# Nanobody mutations against a Streptomyces LGFP repeat protein

Target, an LGFP repeat-containing protein from Streptomyces (possibly a single domain): MFQHGIVIWHPDAAFAVYGDILDKFWATDAERRWGFPTMDEADAGPAPNGTRGRYQFFEQGLFMWSPQTGTHVVHGAIYQAFNAGGHEGVFGYPVGDEADEPGGKVQKFQNASIHWNPDRGTWTTTN

Starting nanobody (VHH): QVQLVESGGGLVQPGGSLRLSCAASGFTVSTYNMAWFRQAPGKEREGVSWLSGYARSTTYVDSVKDRFTISRHNANNTVYLQMNMLKPEDTAIYYCAADLGYQPSRDEKAWAYWGQGTQVTVSS

Predicted structure:
Amino acid sequence: MFQHGIVIWHPDAAFAVYGDILDKFWATDAERRWGFPTMDEADAGPAPNGTRGRYQFFEQGLFMWSPQTGTHVVHGAIYQAFNAGGHEGVFGYPVGDEADEPGGKVQKFQNASIHWNPDRGTWTTTN
Amino acid sequence: QVQLVESGGGLVQPGGSLRLSCAASGFTVSTYNMAWFRQAPGKEREGVSWLSGYARSTTYVDSVKDRFTISRHNANNTVYLQMNMLKPEDTAIYYCAADLGYQPSRDEKAWAYWGQGTQVTVSS
């Protein structure tokens, strides 16, 4: 018996979505926004402060969870900067969802924030 | 300006081995999803092996599992496909592909960059 999870079946493969990642998925418009999961949940790497957590890719975003941060989705241009810049081992886990700021978007991570606007692209500030 | 150049194809007997290379320029292979596809005569191009950029994980189509190994060598910006225990049905043009998406897709149309291909022929 699993605690709370579902198996989301895709024509090519079936993957399970559990726990806090499942809750976030449902709260943010599920497969309509993010598509289907493309893997089972897996261990992510340690953050600079030692935080450990889990990740799961969906077709349109990366769900990341830790006990300290909860579950947040990294997607779009900010995901590309996160991926190119060294992932949670450099930025830490996301501490919030992507949010608006004047002229663009920002997402906060444990160790840094990644910003985006259409003119500049992405850039990073330290926390 | 992204460029992928395959090499290492050739003629080999059944049961033999080949190592394909995909040299990349214009990007760092460690940040891209990388894949090998192949196209046999008269067939559609099919995926063979995939390497995730973020997760650094590998996957394979069932027909090559335990015989083929995809690997990434960051120092020379190259991806390899080690092919062991080759069979006549492995005969195909092998293509390297790259994409900067979330996860590698099984759908060939999702891949942004392609090499020109290298011929592998398995024949007695």

Residues are numbered sequentially along each chain, not by an antibody scheme. All structures, and all judgments of whether binding rose or fell, were computed rather than measured.

The target site combined strand residues (Tyr55, Phe57, Gly61, Leu62), helical residues (Tyr79, Gln80, Asn83, Ala84, Glu88) and neighboring loops. In the starting binder, Thr31 of CDR1 hydrogen-bonded through its backbone to target Asn83. In CDR2, Tyr54 lay against target Tyr55, Phe57, Leu62 and His87 and hydrogen-bonded to Glu88. In CDR3, Leu100 met target Gln80, Tyr102 nestled among Phe57, Gln60, Gly61, His75 and Tyr79, and Gln103 touched Thr38 and Phe57.

## Y102R

Y102R in CDR3 came out behind the starting design in the prediction. Binder Tyr102 had combined ring packing with hydrogen bonds to the backbone of target Gln60 and Gly76. Arginine gave no reliable pose, suggesting that a flexible, charged chain suited this partly aromatic pocket poorly.

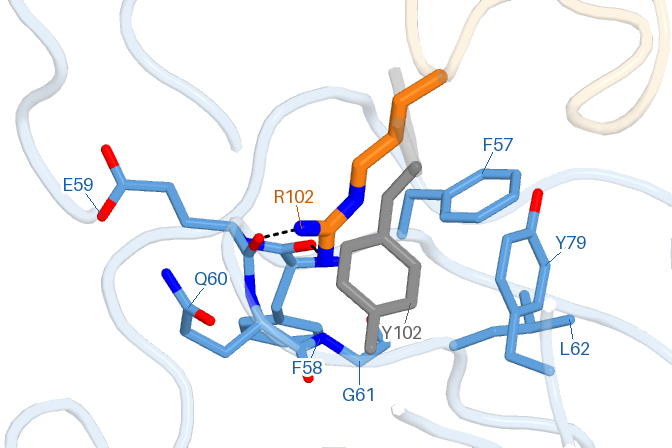
Y102R near target Phe57, Gln60 and Tyr79, with the old side chain gray, the new one orange and target residues blue. Here and below, any dashes link polar atoms that lie close in one sampled model; only those that persist from model to model count as bonds in the text.

## Y32F/L100N/Y102L

Y32F/L100N/Y102L was predicted to be beneficial and became the current lead. In CDR1, Phe32 rested on target Ala84, where tyrosine had made no lasting contact. In CDR3, Asn100 stayed against target Gln80, and its amide allowed hydrogen bonds to that residue's backbone and to Asn83. Leu102 kept much of the pocket packing but lost the tyrosine's hydrogen bonds. No single mutation could be credited.

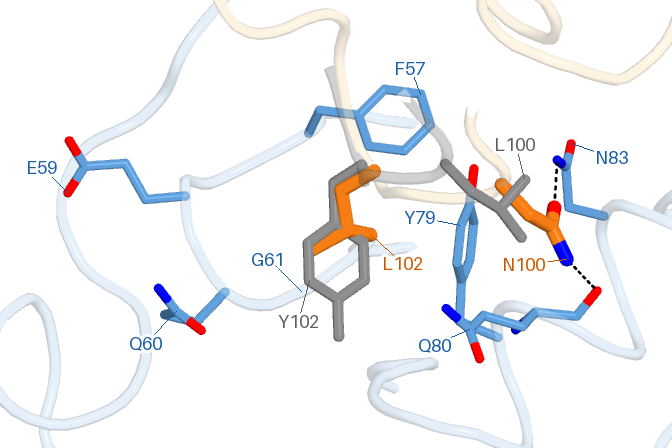
Y102L and L100N beside target Phe57, Tyr79, Gln80 and Asn83.

## F32D

F32D was computed to be strongly unfavorable. Binder Phe32 had covered target Ala84, and with aspartate the complex could not be modelled confidently. A small, charged group was probably a poor partner for that methyl side chain.

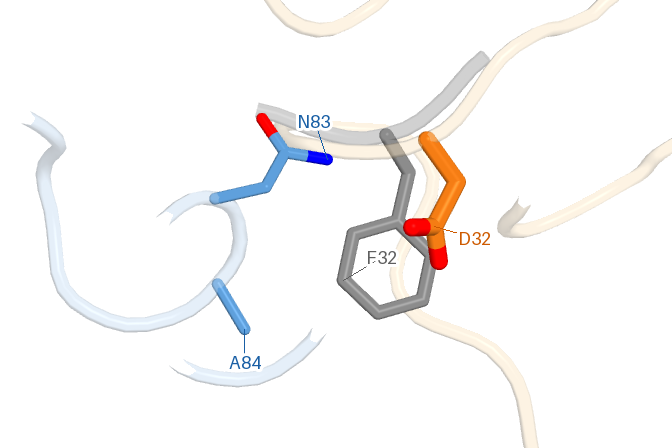
F32D next to target Asn83 and Ala84.

## Y54H/L102Y

The Y54H/L102Y variant fell far behind in the prediction, with no dependable pose. Histidine shortened the binder side chain that had reached target Glu88. Because Tyr102 had fitted in the starting design, His54 was the likelier cause, though it was not tested alone.

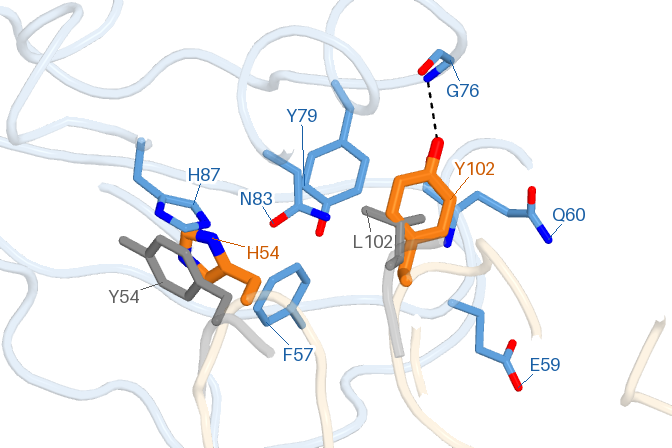
L102Y and Y54H among target Phe57, Gln60, Tyr79 and His87.

## Q103P

Q103P in CDR3 was predicted to be deleterious. Binder Gln103 had only grazed target Thr38, whereas proline packed on Phe57, so the contacts did not explain the loss. Proline may have constrained the loop unhelpfully.

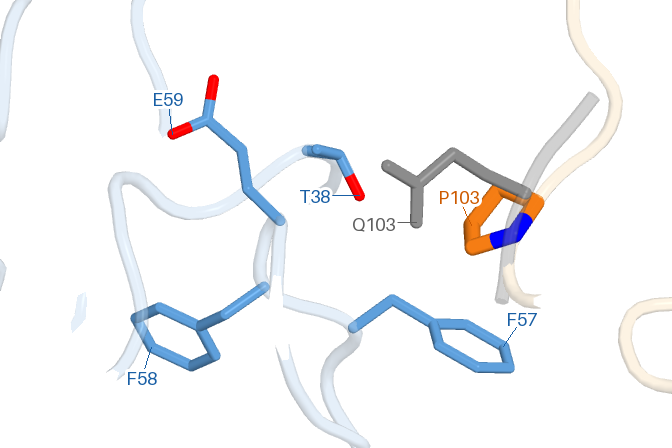
Q103P near target Thr38, Phe57 and Glu59.

## F32N/L102S

For F32N/L102S, the computed effect was sharply unfavorable, and the binder's placement became uncertain. Small polar residues replaced both the ring on target Ala84 and the leucine between Phe57 and Tyr79. Either loss of nonpolar surface could have been responsible.

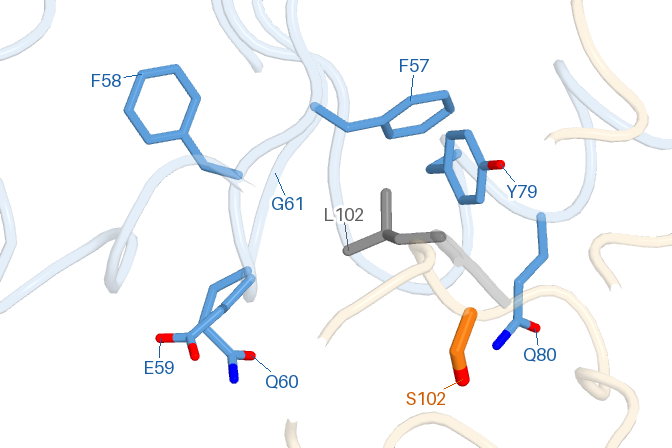
L102S facing target Phe57, Gly61 and Tyr79.

## N100G/L102M

N100G/L102M came out well behind the current lead in the prediction and lacked a credible pose. Glycine removed the amide that had bonded to target Gln80 and Asn83, while methionine put a more flexible chain in the pocket. Both may have loosened CDR3.

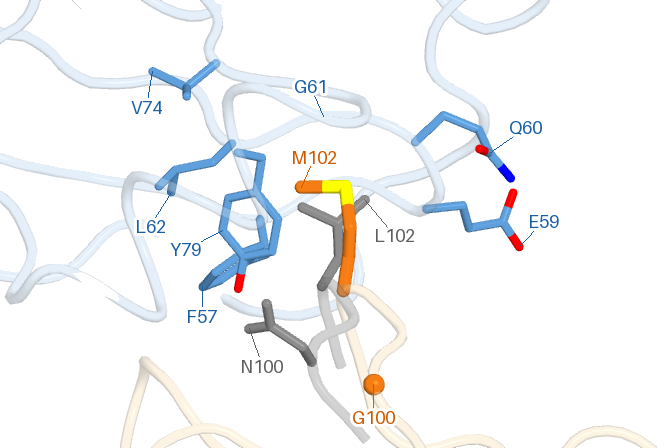
L102M and N100G, with target Phe57, Leu62 and Tyr79.

## N100F

Alone, N100F was predicted to be highly deleterious. No trustworthy complex emerged. Phenylalanine could not reproduce the side-chain hydrogen bonds of binder Asn100, and its ring may have crowded the target helix at Gln80 and Asn83.

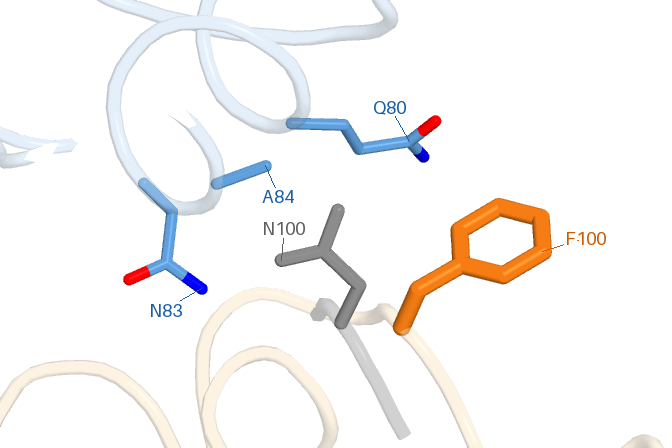
N100F beside target Gln80, Asn83 and Ala84.

## Y54E

Y54E in CDR2 was computed to be very unfavorable, leaving the pose unresolved. It removed the ring packed on target Tyr55, Phe57 and His87. It also put a negative charge where the hydroxyl had bonded to target Glu88, probably causing repulsion.

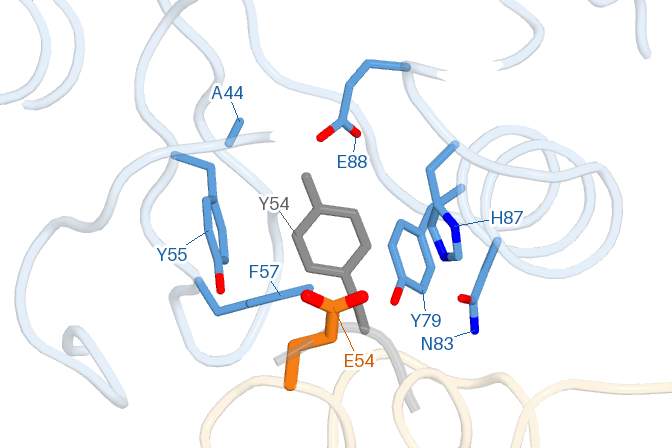
Y54E near target Tyr55, Phe57, His87 and Glu88.

## Y54S

Y54S also finished far behind in the prediction, without a convincing pose. Serine retained a hydroxyl but was presumably too short to reach target Glu88 or cover the nearby rings.

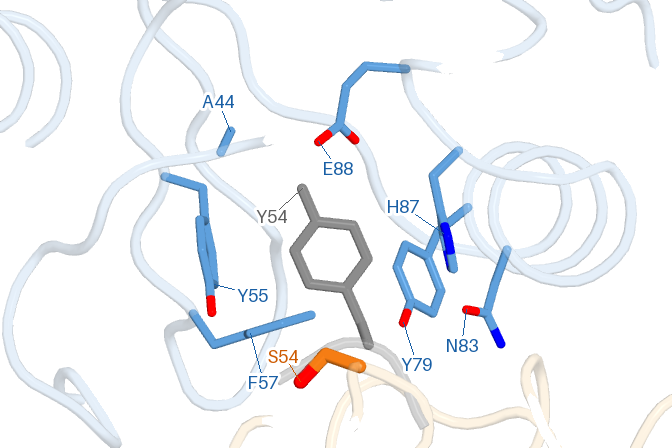
Y54S laid onto the earlier design's pose, near target Tyr55, Phe57 and Glu88.

## Y54R

The prediction put Y54R ahead, making it the current lead. Binder Arg54 kept the packing on target Tyr55, Phe57 and His87, added a backbone hydrogen bond to Tyr55, and replaced the hydrogen bond to Glu88 with a salt bridge. Its long chain and flat, positive tip apparently suited both the rings and the acid. Binder Gln103 also gained a hydrogen bond to the target Glu59 backbone.

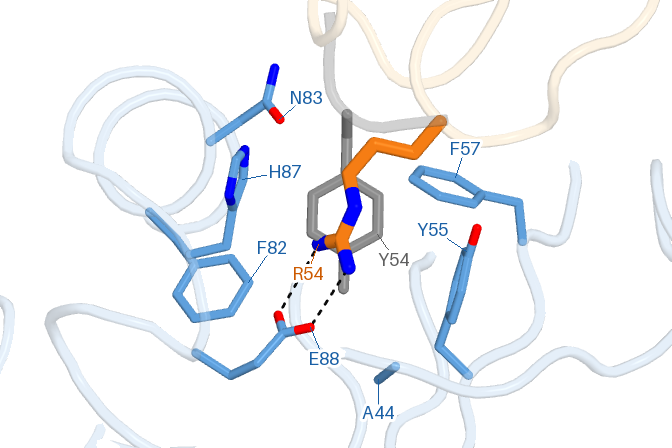
Y54R among target Tyr55, Phe57, His87 and Glu88.

## R54K/D107K

R54K/D107K was predicted to be severely deleterious and could not be placed reliably. Lysine kept the charge at binder position 54 but lacked the flat guanidinium group that may have favored packing on the target's rings. Asp107 in CDR3 had made no steady target contact, yet reversing its charge could have disturbed the loop.

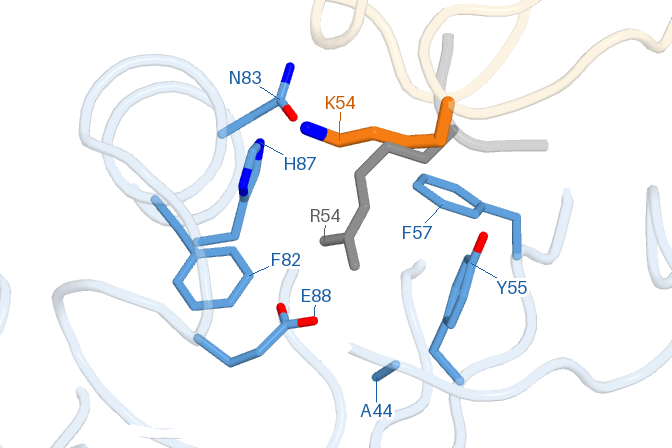
R54K laid onto the earlier design's pose, near target Tyr55, His87 and Glu88.

## R54H/A55P/L102Y

R54H/A55P/L102Y was computed to be markedly unfavorable. Binder His54 still touched target Tyr55, Phe57 and His87, but the Glu88 salt bridge and the backbone bond to Tyr55 disappeared. Binder Pro55 added packing on target Tyr55, and Tyr102 recovered its bonds to the Gln60 and Gly76 backbone, while Gln103 let go of Glu59. The losses at position 54 plausibly outweighed the gains.

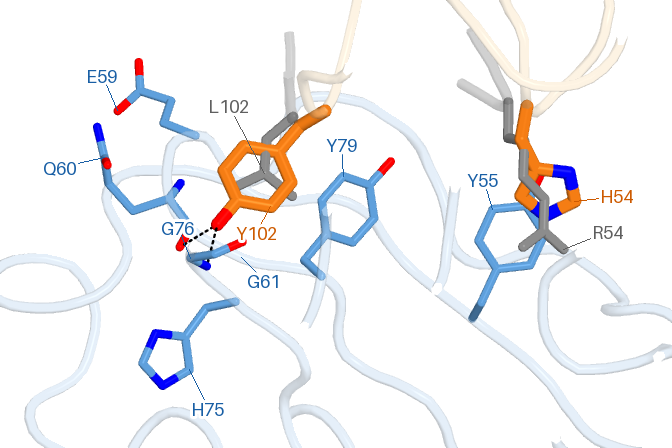
L102Y and R54H with target Tyr55, Gln60, Gly76 and Tyr79.

## N100Y/R106K

With N100Y/R106K, the prediction came out far behind and offered no firm pose. As with phenylalanine, a large ring displaced the binder amide that had bonded to target Gln80 and Asn83. Arg106 in CDR3 had no persistent target contact, which cast more suspicion on Tyr100.

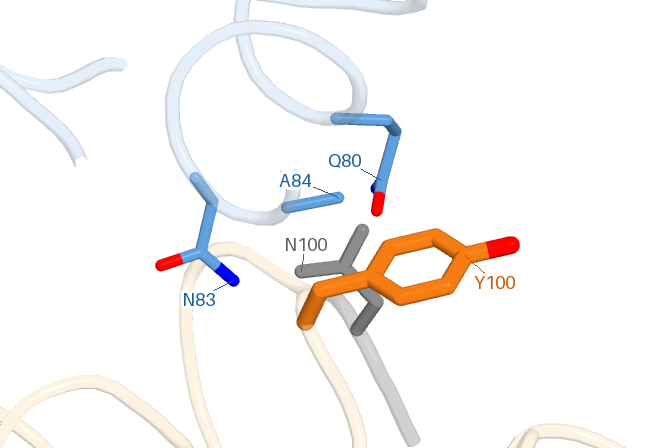
N100Y next to target Gln80, Asn83 and Ala84.

## R56D/S57R

R56D/S57R in CDR2 was computed to be favorable and took over as the current lead. Neither original residue had engaged the target steadily, nor did Asp56. Binder Arg57 reached target Phe15, and Gly101 gained a backbone hydrogen bond to target Tyr79. These additions may have helped, but the mutations were not separated.

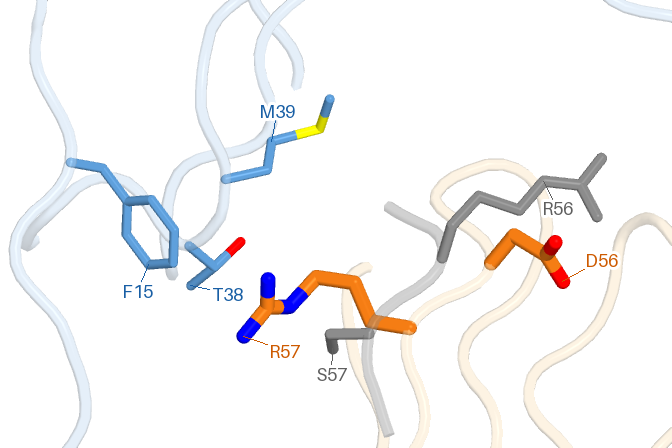
S57R and R56D near target Phe15, Thr38 and Met39.

## N100I/Q103M

N100I/Q103M was predicted to be strongly deleterious, and its binding mode was indeterminate. Both binder amides became nonpolar, removing side chains able to hydrogen-bond with target Gln80, Asn83 and the Glu59 backbone. Their individual shares of the loss were unknown.

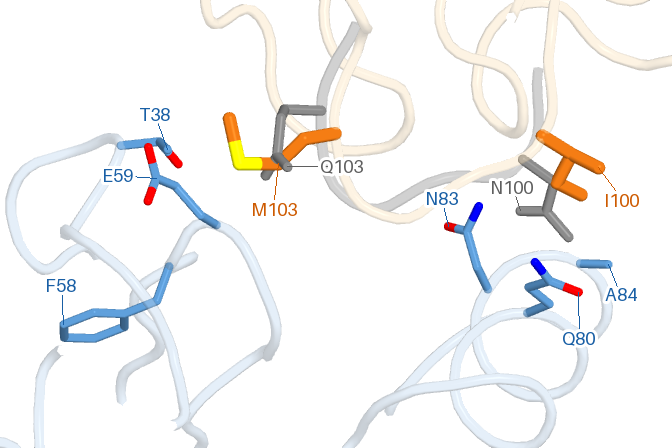
N100I and Q103M with target Glu59, Gln80 and Asn83.

## R57W/L102Y

R57W/L102Y came out ahead in the prediction and became the current lead. Binder Trp57 gave up the contact with target Phe15 and only brushed Thr38. Tyr102 traded leucine's contact with target Leu62 for packing on His75 and hydrogen bonds to the Gln60 and Gly76 backbone. Binder Gln103 also bonded to target Thr38. The contacts pointed toward Tyr102, now accompanied by Arg54 instead of histidine, but its effect was not isolated.

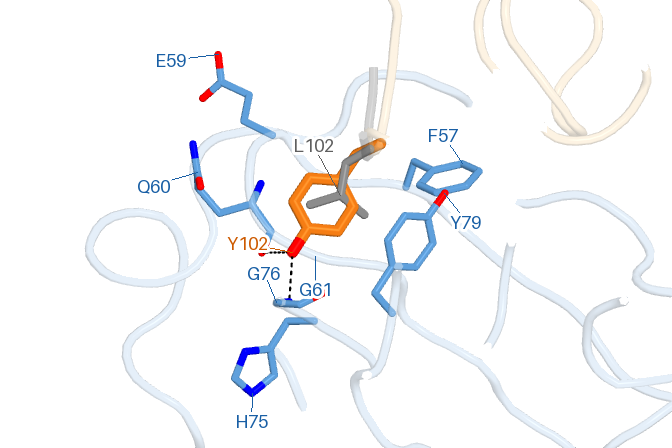
L102Y among target Phe57, Gln60, His75, Gly76 and Tyr79.

## F32Y/N100L

The computed result for F32Y/N100L was heavily unfavorable, with no well-defined pose. It added a hydroxyl to the ring on target Ala84 and removed the amide bonded to Gln80 and Asn83. Both residues had been accommodated in the starting binder, so their effect apparently depended on the other mutations.

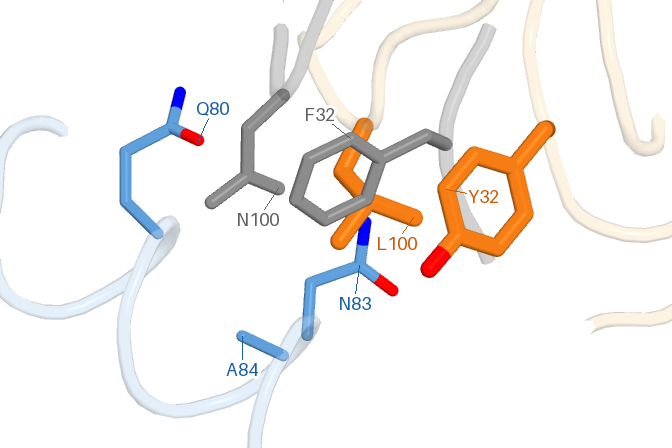
N100L and F32Y beside target Gln80, Asn83 and Ala84.

## The final design

The best design was the R57W/L102Y variant, which carried Y32F/Y54R/R56D/S57W/L100N relative to the start. It came out far ahead of the starting binder in the prediction, with a confidently modelled interface.

Final sequence: QVQLVESGGGLVQPGGSLRLSCAASGFTVSTFNMAWFRQAPGKEREGVSWLSGRADWTTYVDSVKDRFTISRHNANNTVYLQMNMLKPEDTAIYYCAADNGYQPSRDEKAWAYWGQGTQVTVSS

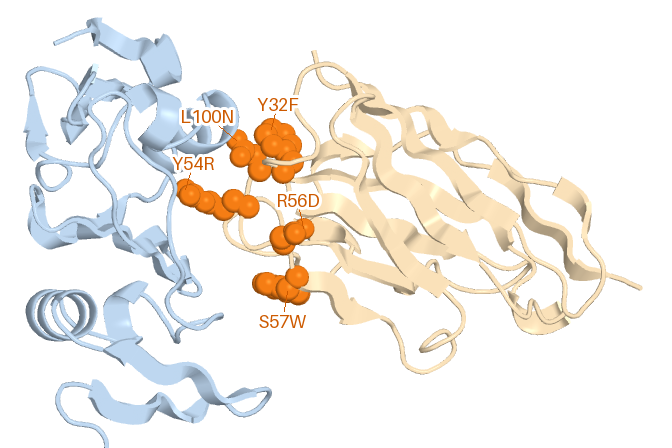
The whole final complex, with the target pale blue, the binder pale orange and side chains that differ from the start as orange spheres.

## What the predictions favored

Binder positions 54, 100 and 102 carried much of the modelled interface. At 54, the predictions favored arginine, packed on target Tyr55, Phe57 and His87 and paired with Glu88. Tyrosine was workable, but glutamate, serine and the variants containing histidine or lysine fared badly. At 100, they favored the compact amide of asparagine against target Gln80 and Asn83, and every variant that replaced it fell far behind.

At 102, the pocket between target Phe57 and Tyr79 accepted leucine or tyrosine, the latter also bonding to the target backbone. Arginine was disfavored there, as were the combinations containing serine or methionine.

Around this core, the predictions favored phenylalanine at binder position 32 over target Ala84, and glutamine at 103 near target Thr38 and Glu59. The backbones of binder Thr31 and Gly101 bonded to target Asn83 and Tyr79, while the roles of Asp56 and Trp57 remained unclear. The clearest single changes to avoid were an acid at 32 or 54, a very short side chain at 54, a bulky ring at 100 and proline at 103.